# Side-chain swaps in an antibody Fv against an endonuclease domain

The target is an endonuclease domain-containing protein from Allisonella histaminiformans.

Target sequence: MGKYIYGTPRAKQHARHLRKTMTREEGILWRCYLRKYPVRFYRQYAIGEYIADFYCRQAKLVIELDGLQHFMEAGQEHDPKRTGFMEKFGIQVLRFTNKEILSNLYGVCEYIDLVVKNRLKKLQNS

Starting Fv, numbered sequentially along each chain: VH: QVQLVQSGAEVKKPGASVKVSCKASGYTFEDLLLNWVRQAPGQGLEWIGWIFLYNGFAKYNEKFKGRVTMTRDTSISTAYMELSRLRSDDTAVYYCATGNFFGEEWRFYWGQGTLVTVSS VL: DIQMTQSPSSLSASVGDRVTITCKASQNIGKYLAWFQQKPGKAPKALIYSASKLASGVPSRFSGSGSGTDFTLTISSLQPEDFATYYCQQLYEAPLTFGQGTKLEIK

A model of the two together, with the target as the first chain:
Amino acid sequence: MGKYIYGTPRAKQHARHLRKTMTREEGILWRCYLRKYPVRFYRQYAIGEYIADFYCRQAKLVIELDGLQHFMEAGQEHDPKRTGFMEKFGIQVLRFTNKEILSNLYGVCEYIDLVVKNRLKKLQNS
Amino acid sequence: QVQLVQSGAEVKKPGASVKVSCKASGYTFEDLLLNWVRQAPGQGLEWIGWIFLYNGFAKYNEKFKGRVTMTRDTSISTAYMELSRLRSDDTAVYYCATGNFFGEEWRFYWGQGTLVTVSS
Amino acid sequence: DIQMTQSPSSLSASVGDRVTITCKASQNIGKYLAWFQQKPGKAPKALIYSASKLASGVPSRFSGSGSGTDFTLTISSLQPEDFATYYCQQLYEAPLTFGQGTKLEIK
Repeated sequence: MGKYIYGTPRAKQHARHLRKTMTREEGILWRCYLRKYPVRFYRQYAIGEYIADFYCRQAKLVIELDGLQHFMEAGQEHDPKRTGFMEKFGIQVLRFTNKEILSNLYGVCEYIDLVVKNRLKKLQNS
Repeated sequence: QVQLVQSGAEVKKPGASVKVSCKASGYTFEDLLLNWVRQAPGQGLEWIGWIFLYNGFAKYNEKFKGRVTMTRDTSISTAYMELSRLRSDDTAVYYCATGNFFGEEWRFYWGQGTLVTVSS
Repeated sequence: DIQMTQSPSSLSASVGDRVTITCKASQNIGKYLAWFQQKPGKAPKALIYSASKLASGVPSRFSGSGSGTDFTLTISSLQPEDFATYYCQQLYEAPLTFGQGTKLEIK
């Protein structure tokens, strides 16, 4: 058990498929900001059974973008198992709506930077 | 060095259309979220919309919806804003503008502006 | 739409003065506000982003503050080249609206 955070074979395969496609909002955040961020982010990264939209390994930070279909039936609630799993491995999850990306990109980016810097500082002191 | 170079001034009659171009250089074109902003003579700035140049997805100010179209041609690193059914109160300088992330800071760039005059 | 109201609409000041321009949003916009300077016949130039972060190449006499609905641009010691019109813009929610502008006249 330990500190193992590898994705399962099934999750890794699914993540490779997802990396070939992006939503509009994922594309904006990735190409305008995260890909250029000085601390490495990965897209569609497998962590156990789950796939993170974006993951910063050094900061143990997952970023998730919630679309309209996410708010409908299957995706309307956040999975407590997913949250509990991430917390067991010391991973913080940061969620943004697609509206926030489209309307408030600079603010989203500023908040991500703040969280990454705080996480790196906290993890360095541990 | 990032530059945004716009097409020259235009004179149009009411009811016509105008298409303003914005050629970008010094940055990866497809990573730009390009804004269009206008300024009527002696007036303030008015946001028209933005276009994400990777895929052409655009967000428009509702005030202009139905009359404005933003497009791009990645092969020549050029974005376009077309405004149709022109009225005299569309007379303005039209700007393209972007904020680009350079690792630790945002830098902001504006085109030189394109005067569009609508008169009978 | 989020309305941005600047005060004053215009002002006159002398070289060396401390100048303060305010911008009020019609709703809470956090810190998602930028300030621009525009000189006659020129494109606008970014001064401040995220309410308080100085844009690259902007003199340190310019500063920004505020969050929520009330924001301030300050010029600590006015210089002759600061004659311009100043605009705020909210970046919180489309349409990304500007204030109506503040014209700063020297003297």

Every verdict on binding comes from a computed interface, so structures and rankings alike are predicted, not measured.

## 1. Heavy-chain Tyr54Arg, light-chain Tyr32Leu

This candidate ranks far lower than the start, which remains the working design. Heavy-chain Tyr54 originally rests against target Arg31, and light-chain Tyr32 against target Asn104 and Gly107. Placing arginine beside arginine may cause repulsion, but the candidate cannot be positioned reliably enough to tell.

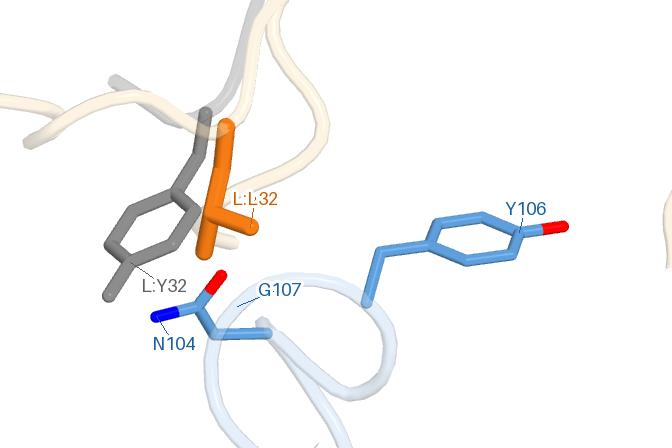
Light-chain Tyr32Leu overlaid on the earlier pose, with the old side chain gray, the new one orange and target Asn104, Tyr106 and Gly107 blue. Only one of the repeated predictions is pictured each time, with dashes for its possible hydrogen bonds; some don't hold up in repeat predictions, and the text doesn't count them.

## 2. Heavy-chain Gly99Ala, light-chain Tyr32Val

The pair ranks higher and becomes the working design. Alanine's methyl group packs against target Tyr106, which glycine only grazes, while valine trades target Asn104 for Tyr106 and keeps Gly107. Closer nonpolar packing around that ring plausibly outweighs the loss of heavy-chain Phe108's contact with it and of light-chain Lys53's salt bridge to target Glu110. Neither swap can be credited alone.

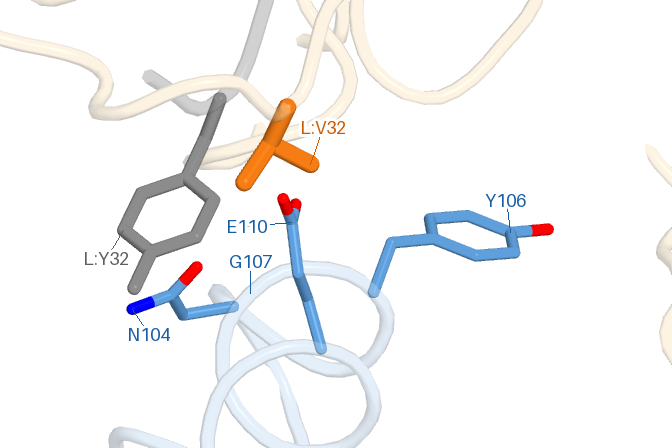
Light-chain Tyr32Val beside target Asn104, Tyr106, Gly107 and Glu110.

## 3. Heavy-chain Asp31Leu, Tyr54Glu, Lys59Arg and Phe101Gly

Together these swaps rank far lower than the working design. They remove Asp31's salt bridges to target Arg31 and Arg35, along with the Phe101 ring that covers target Tyr33, Lys36, Tyr37 and Pro38. They also replace the residues meeting target Arg31 (Tyr54) and Ser103 (Lys59). Without a trustworthy pose, the cause stays uncertain.

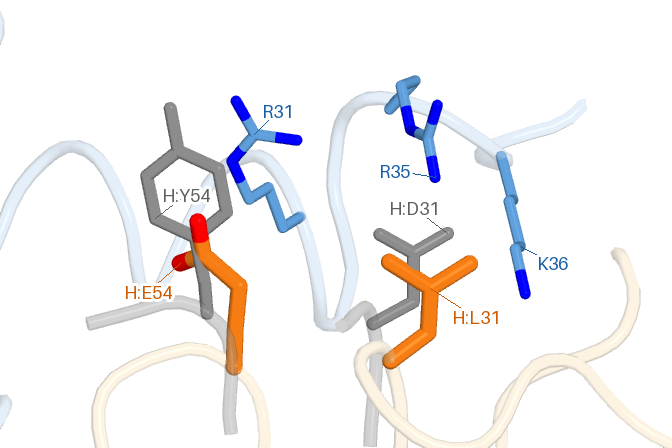
Heavy-chain Asp31Leu and Tyr54Glu with target Arg31, Arg35 and Lys36.

## 4. Heavy-chain Trp106Leu, light-chain Lys31Ser

The ranking hardly moves, and neither swap is kept. Tryptophan spans target Tyr33, Tyr106 and Cys109, whereas leucine reaches only Tyr106. Heavy-chain Phe101 shifts onto target Tyr106 and Cys109, and the new serine hydrogen-bonds to target Glu110, which may offset the loss.

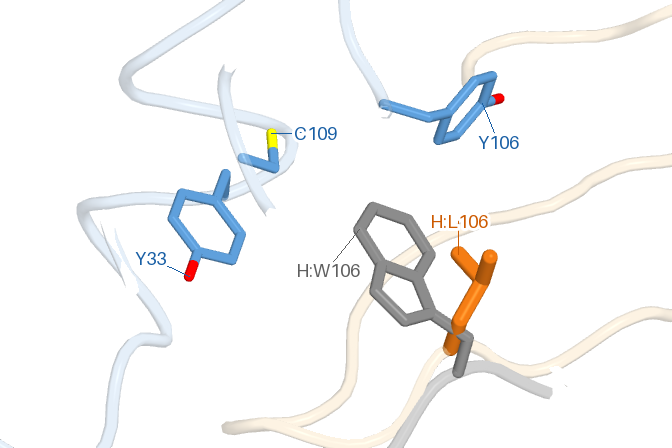
Heavy-chain Trp106Leu with target Tyr33, Tyr106 and Cys109.

## 5. Heavy-chain Trp106Val, light-chain Ala94Gln

This candidate ranks lower and is dropped. Valine holds none of tryptophan's contacts, apparently being too short, although heavy-chain Phe101 again moves in. Glutamine exchanges alanine's backbone hydrogen bond with target Ser103 for a bond to the Leu102 backbone, so either swap could be responsible.

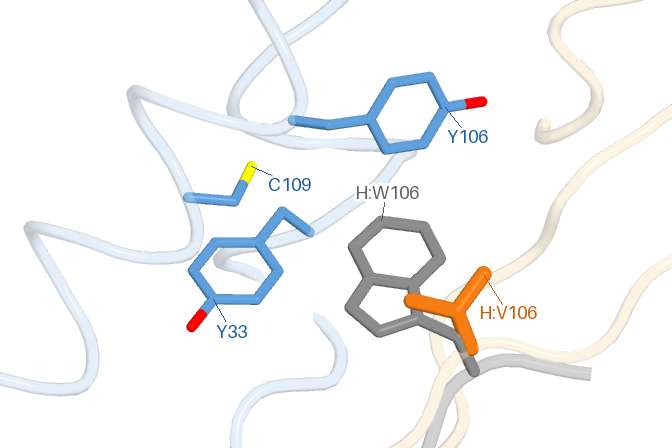
Heavy-chain Trp106Val with target Tyr33, Tyr106 and Cys109.

## 6. Heavy-chain Phe52Leu, light-chain Ser50Ala

The result ranks far lower. Phenylalanine lies across target Gly27, Ile28, Arg31 and Cys32, and leucine retains only Ile28. Light-chain position 50 merely brushes target Glu110 before and after, so losing a broad aromatic face against the helix is the likelier cause.

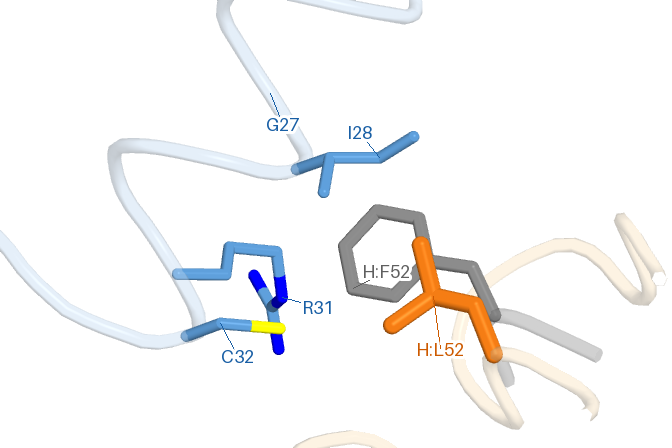
Heavy-chain Phe52Leu beside target Gly27, Ile28, Arg31 and Cys32.

## 7. Heavy-chain Asn35Ser, light-chain Glu93Asp

These swaps rank about level with the working design, which stands. Serine gives up only a faint contact with target Tyr106, and either acid just skims target Ser103 and Asn104. Both positions seem peripheral enough to tolerate shortening.

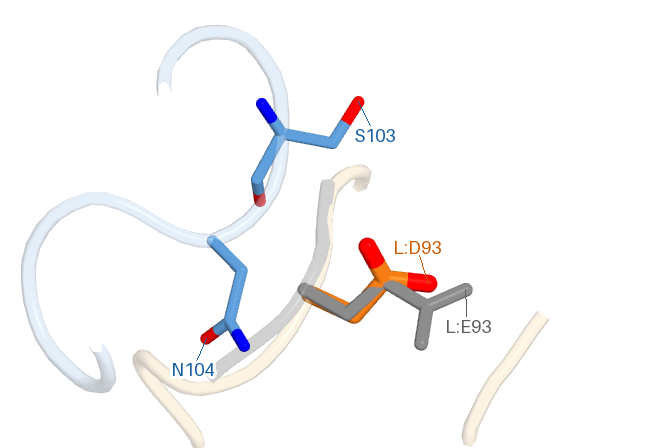
Light-chain Glu93Asp near target Ser103 and Asn104.

## 8. Heavy-chain Glu104Gln, light-chain Tyr92Asn

The rank is essentially unchanged, and the pair is set aside. Glutamine, like glutamate, scarcely reaches target Pro38. Asparagine replaces tyrosine's packing against target Asn104 with glancing contacts, suggesting that this particular ring contributes little.

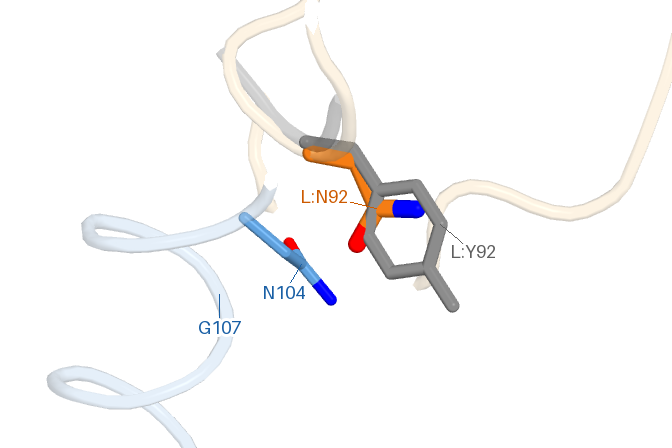
Light-chain Tyr92Asn near target Asn104 and Gly107.

## 9. Heavy-chain Phe101Tyr and Trp106Leu

The candidate roughly ties with the working design and is not adopted. The new tyrosine keeps target Tyr33 but leaves Lys36, Tyr37 and Pro38 for Tyr106 and Cys109, which tryptophan previously covers. Leucine retains target Tyr106, and the heavy-chain Ala99 backbone gains a hydrogen bond to it. The packing appears redistributed with little net gain.

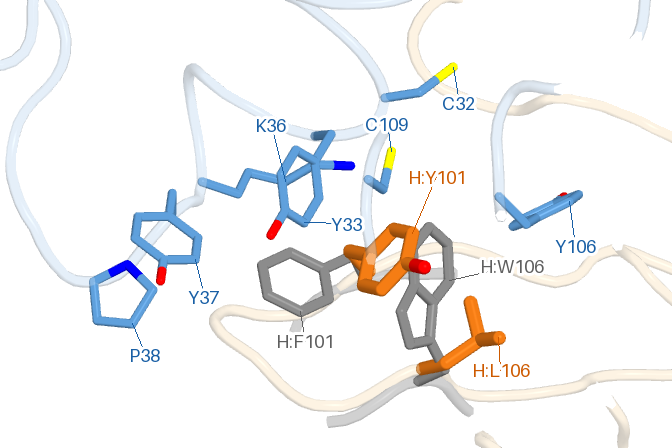
Heavy-chain Phe101Tyr and Trp106Leu with target residues including Tyr33, Lys36, Tyr106 and Cys109.

## 10. Light-chain Ala94Met and Leu96Glu

This pair ranks about the same and is left behind. Methionine packs against target Leu102, but the backbone hydrogen bond to Ser103 disappears, perhaps an even trade. Glutamate loses only leucine's marginal contact with target Tyr106.

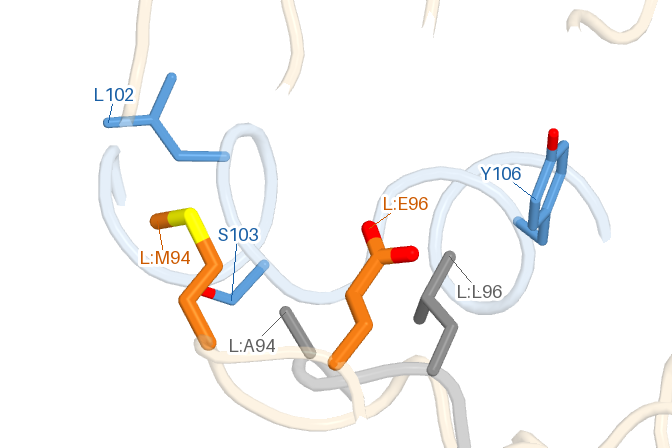
Light-chain Ala94Met and Leu96Glu with target Leu102, Ser103 and Tyr106.

## 11. Heavy-chain Tyr27Trp and Asp31Leu

With these swaps the design ranks far lower. Tryptophan loses tyrosine's hydrogen bond and packing with target Lys36. Leucine lies against target Arg31, Arg35 and Lys36 but cannot form aspartate's salt bridges to the arginines. This basic patch probably needs polar partners, and nonpolar contact seems a poor substitute.

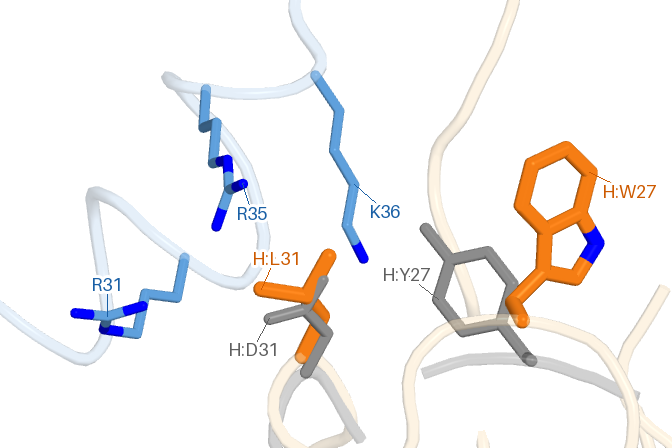
Heavy-chain Asp31Leu and Tyr27Trp with target Arg31, Arg35 and Lys36.

## 12. Heavy-chain Tyr54Gly, Phe57Arg and Phe101Val, light-chain Ser50Tyr

The combination ranks far lower. Glycine abandons target Arg31, and valine keeps only Tyr33 among Phe101's target partners. Arginine forms a salt bridge with target Glu25 but brings positive charge near Arg24, where Phe57 normally packs. The new tyrosine engages target Glu110, apparently too little to repay the aromatic surface removed from the heavy chain.

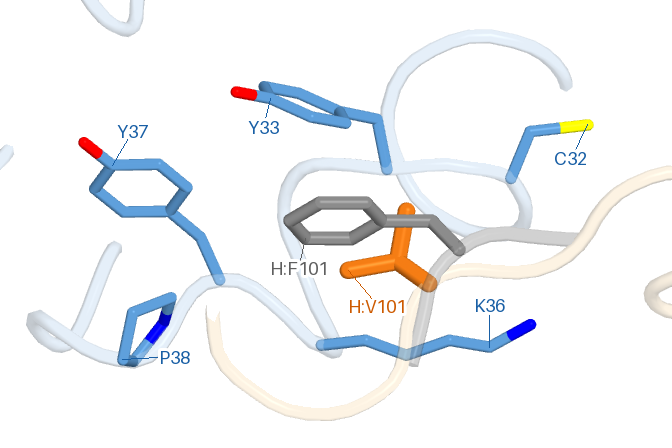
Heavy-chain Phe101Val with target Cys32, Tyr33, Lys36, Tyr37 and Pro38.

## 13. Heavy-chain Leu33Trp, light-chain Leu91Val

This candidate falls far below the working design. Tryptophan leaves leucine's partner, target Cys32, for Leu105 and Tyr106, while valine preserves the contact with target Tyr106. Heavy-chain Lys59 loses its hydrogen bond to target Ser103, but that also happens in candidate 10. Crowding is possible, though the contacts do not explain so large a drop.

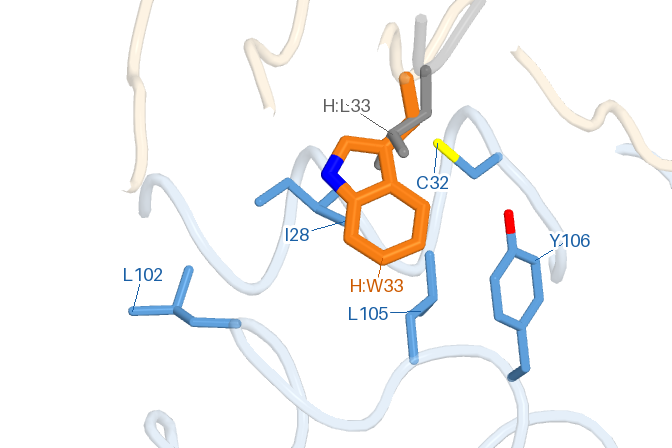
Heavy-chain Leu33Trp among target Ile28, Cys32, Leu102, Leu105 and Tyr106.

## 14. Heavy-chain Trp50Glu and Phe52Leu

A far lower rank follows these swaps. Leucine again holds only target Ile28, and glutamate, a poor match for a nonpolar neighbor, nearly loses tryptophan's contact with target Leu102. Both Phe52Leu candidates fall steeply, which supports a need for the ring, although neither tests it alone.

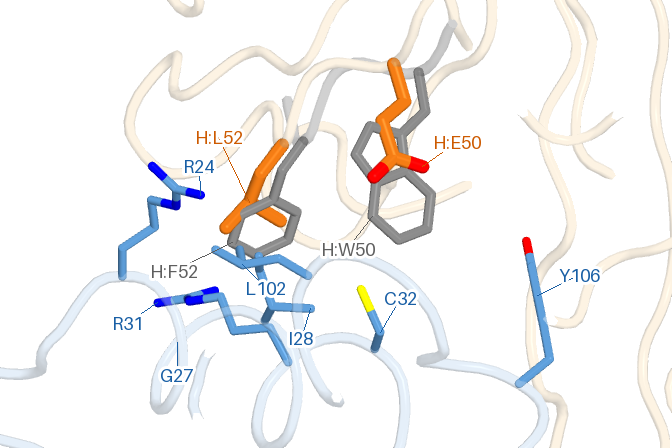
Heavy-chain Phe52Leu and Trp50Glu with target residues including Ile28, Arg31, Cys32 and Leu102.

## 15. Light-chain Lys31Thr and Ala94Ile

This candidate ranks higher, and both swaps enter the working design. Threonine hydrogen-bonds to target Glu110, which lysine hardly reaches. Isoleucine packs against target Ser103 while keeping the backbone hydrogen bond that glutamine and methionine lose at this position. Adding contact without disturbing that bond may explain the gain, but the two contributions cannot be separated.

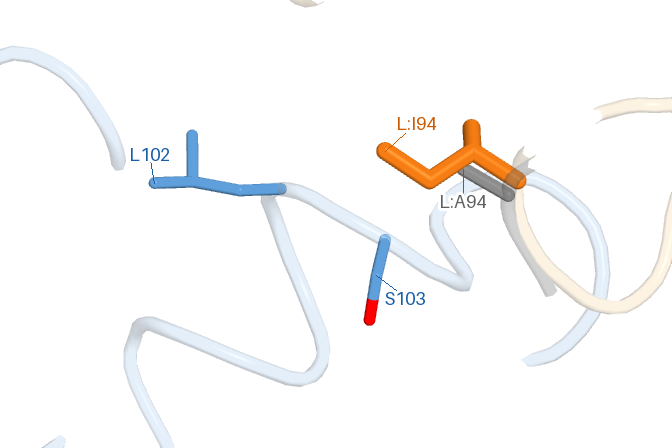
Light-chain Ala94Ile beside target Leu102 and Ser103.

## 16. Heavy-chain Phe52Trp, Asn55Asp, Phe101Tyr and Trp106Leu

These swaps rank higher than the updated working design and are all kept. Trp52 maintains an aromatic face against target Ile28, Arg31 and Cys32, and Asp55 turns a faint contact with target Arg24 into a salt bridge. Tyr101 and Leu106 repeat their rearrangement around target Tyr106. Because that pair is neutral in candidate 9, the gain more likely comes from Trp52, Asp55 or both, although the light chain now differs too.

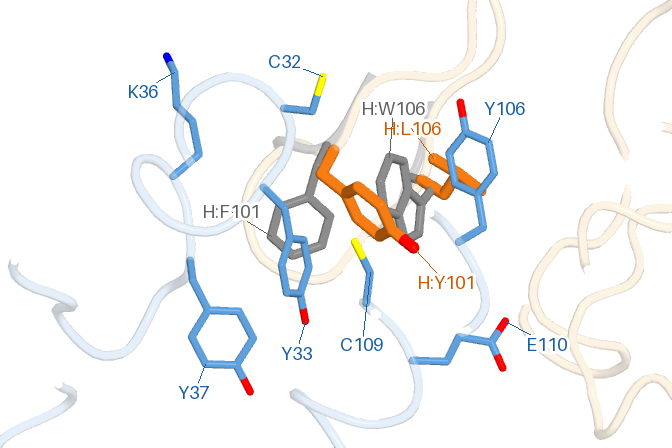
Heavy-chain Phe101Tyr and Trp106Leu with target residues including Tyr33, Tyr106, Cys109 and Glu110.

## What this target wants from a binder

Candidate 16 is the best design overall and ranks far higher than the start, with a confidently predicted interface. It carries heavy-chain Phe52Trp, Asn55Asp, Gly99Ala, Phe101Tyr and Trp106Leu, with light-chain Lys31Thr, Tyr32Val and Ala94Ile.

Final Fv: VH: QVQLVQSGAEVKKPGASVKVSCKASGYTFEDLLLNWVRQAPGQGLEWIGWIWLYDGFAKYNEKFKGRVTMTRDTSISTAYMELSRLRSDDTAVYYCATANYFGEELRFYWGQGTLVTVSS VL: DIQMTQSPSSLSASVGDRVTITCKASQNIGTVLAWFQQKPGKAPKALIYSASKLASGVPSRFSGSGSGTDFTLTISSLQPEDFATYYCQQLYEIPLTFGQGTKLEIK

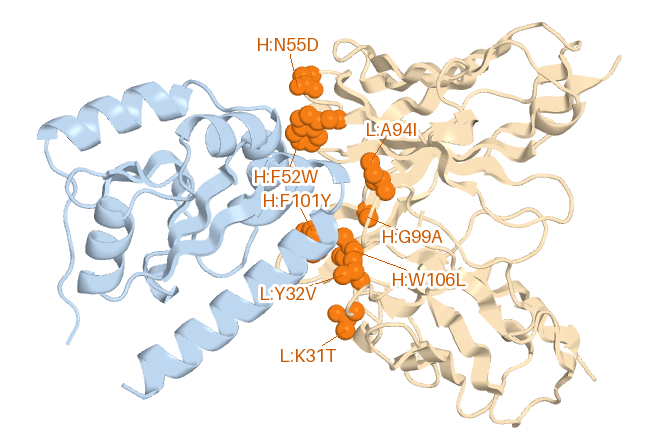
The final complex, with the target pale blue, the binder pale orange and side chains that differ from the start as orange spheres.

Along the target's basic helix, the predictions favor acids beside aromatic rings. Heavy-chain Asp31 pairs with target Arg31 and Arg35, and heavy-chain Asp55 with target Arg24. Rings at heavy-chain 50, 52, 54 and 57 cover target Arg24, Ile28, Arg31, Cys32 and neighboring Leu102.

Around target Tyr106, they favor compact nonpolar residues: heavy-chain Ala99 and light-chain Val32 and Leu91. Heavy-chain 101 is best left aromatic, with leucine or tryptophan at heavy-chain 106. Nearby, they favor a small hydroxyl side chain at light-chain 31 for target Glu110, and isoleucine at light-chain 94 with its backbone bond to target Ser103 intact.

The predictions disfavor candidates that strip the central heavy-chain rings, make heavy-chain 31 nonpolar, set arginine beside the target's arginines, put tryptophan at heavy-chain 33 or shrink heavy-chain 106 to valine. Since these swaps all come in combinations, each individual preference remains an inference.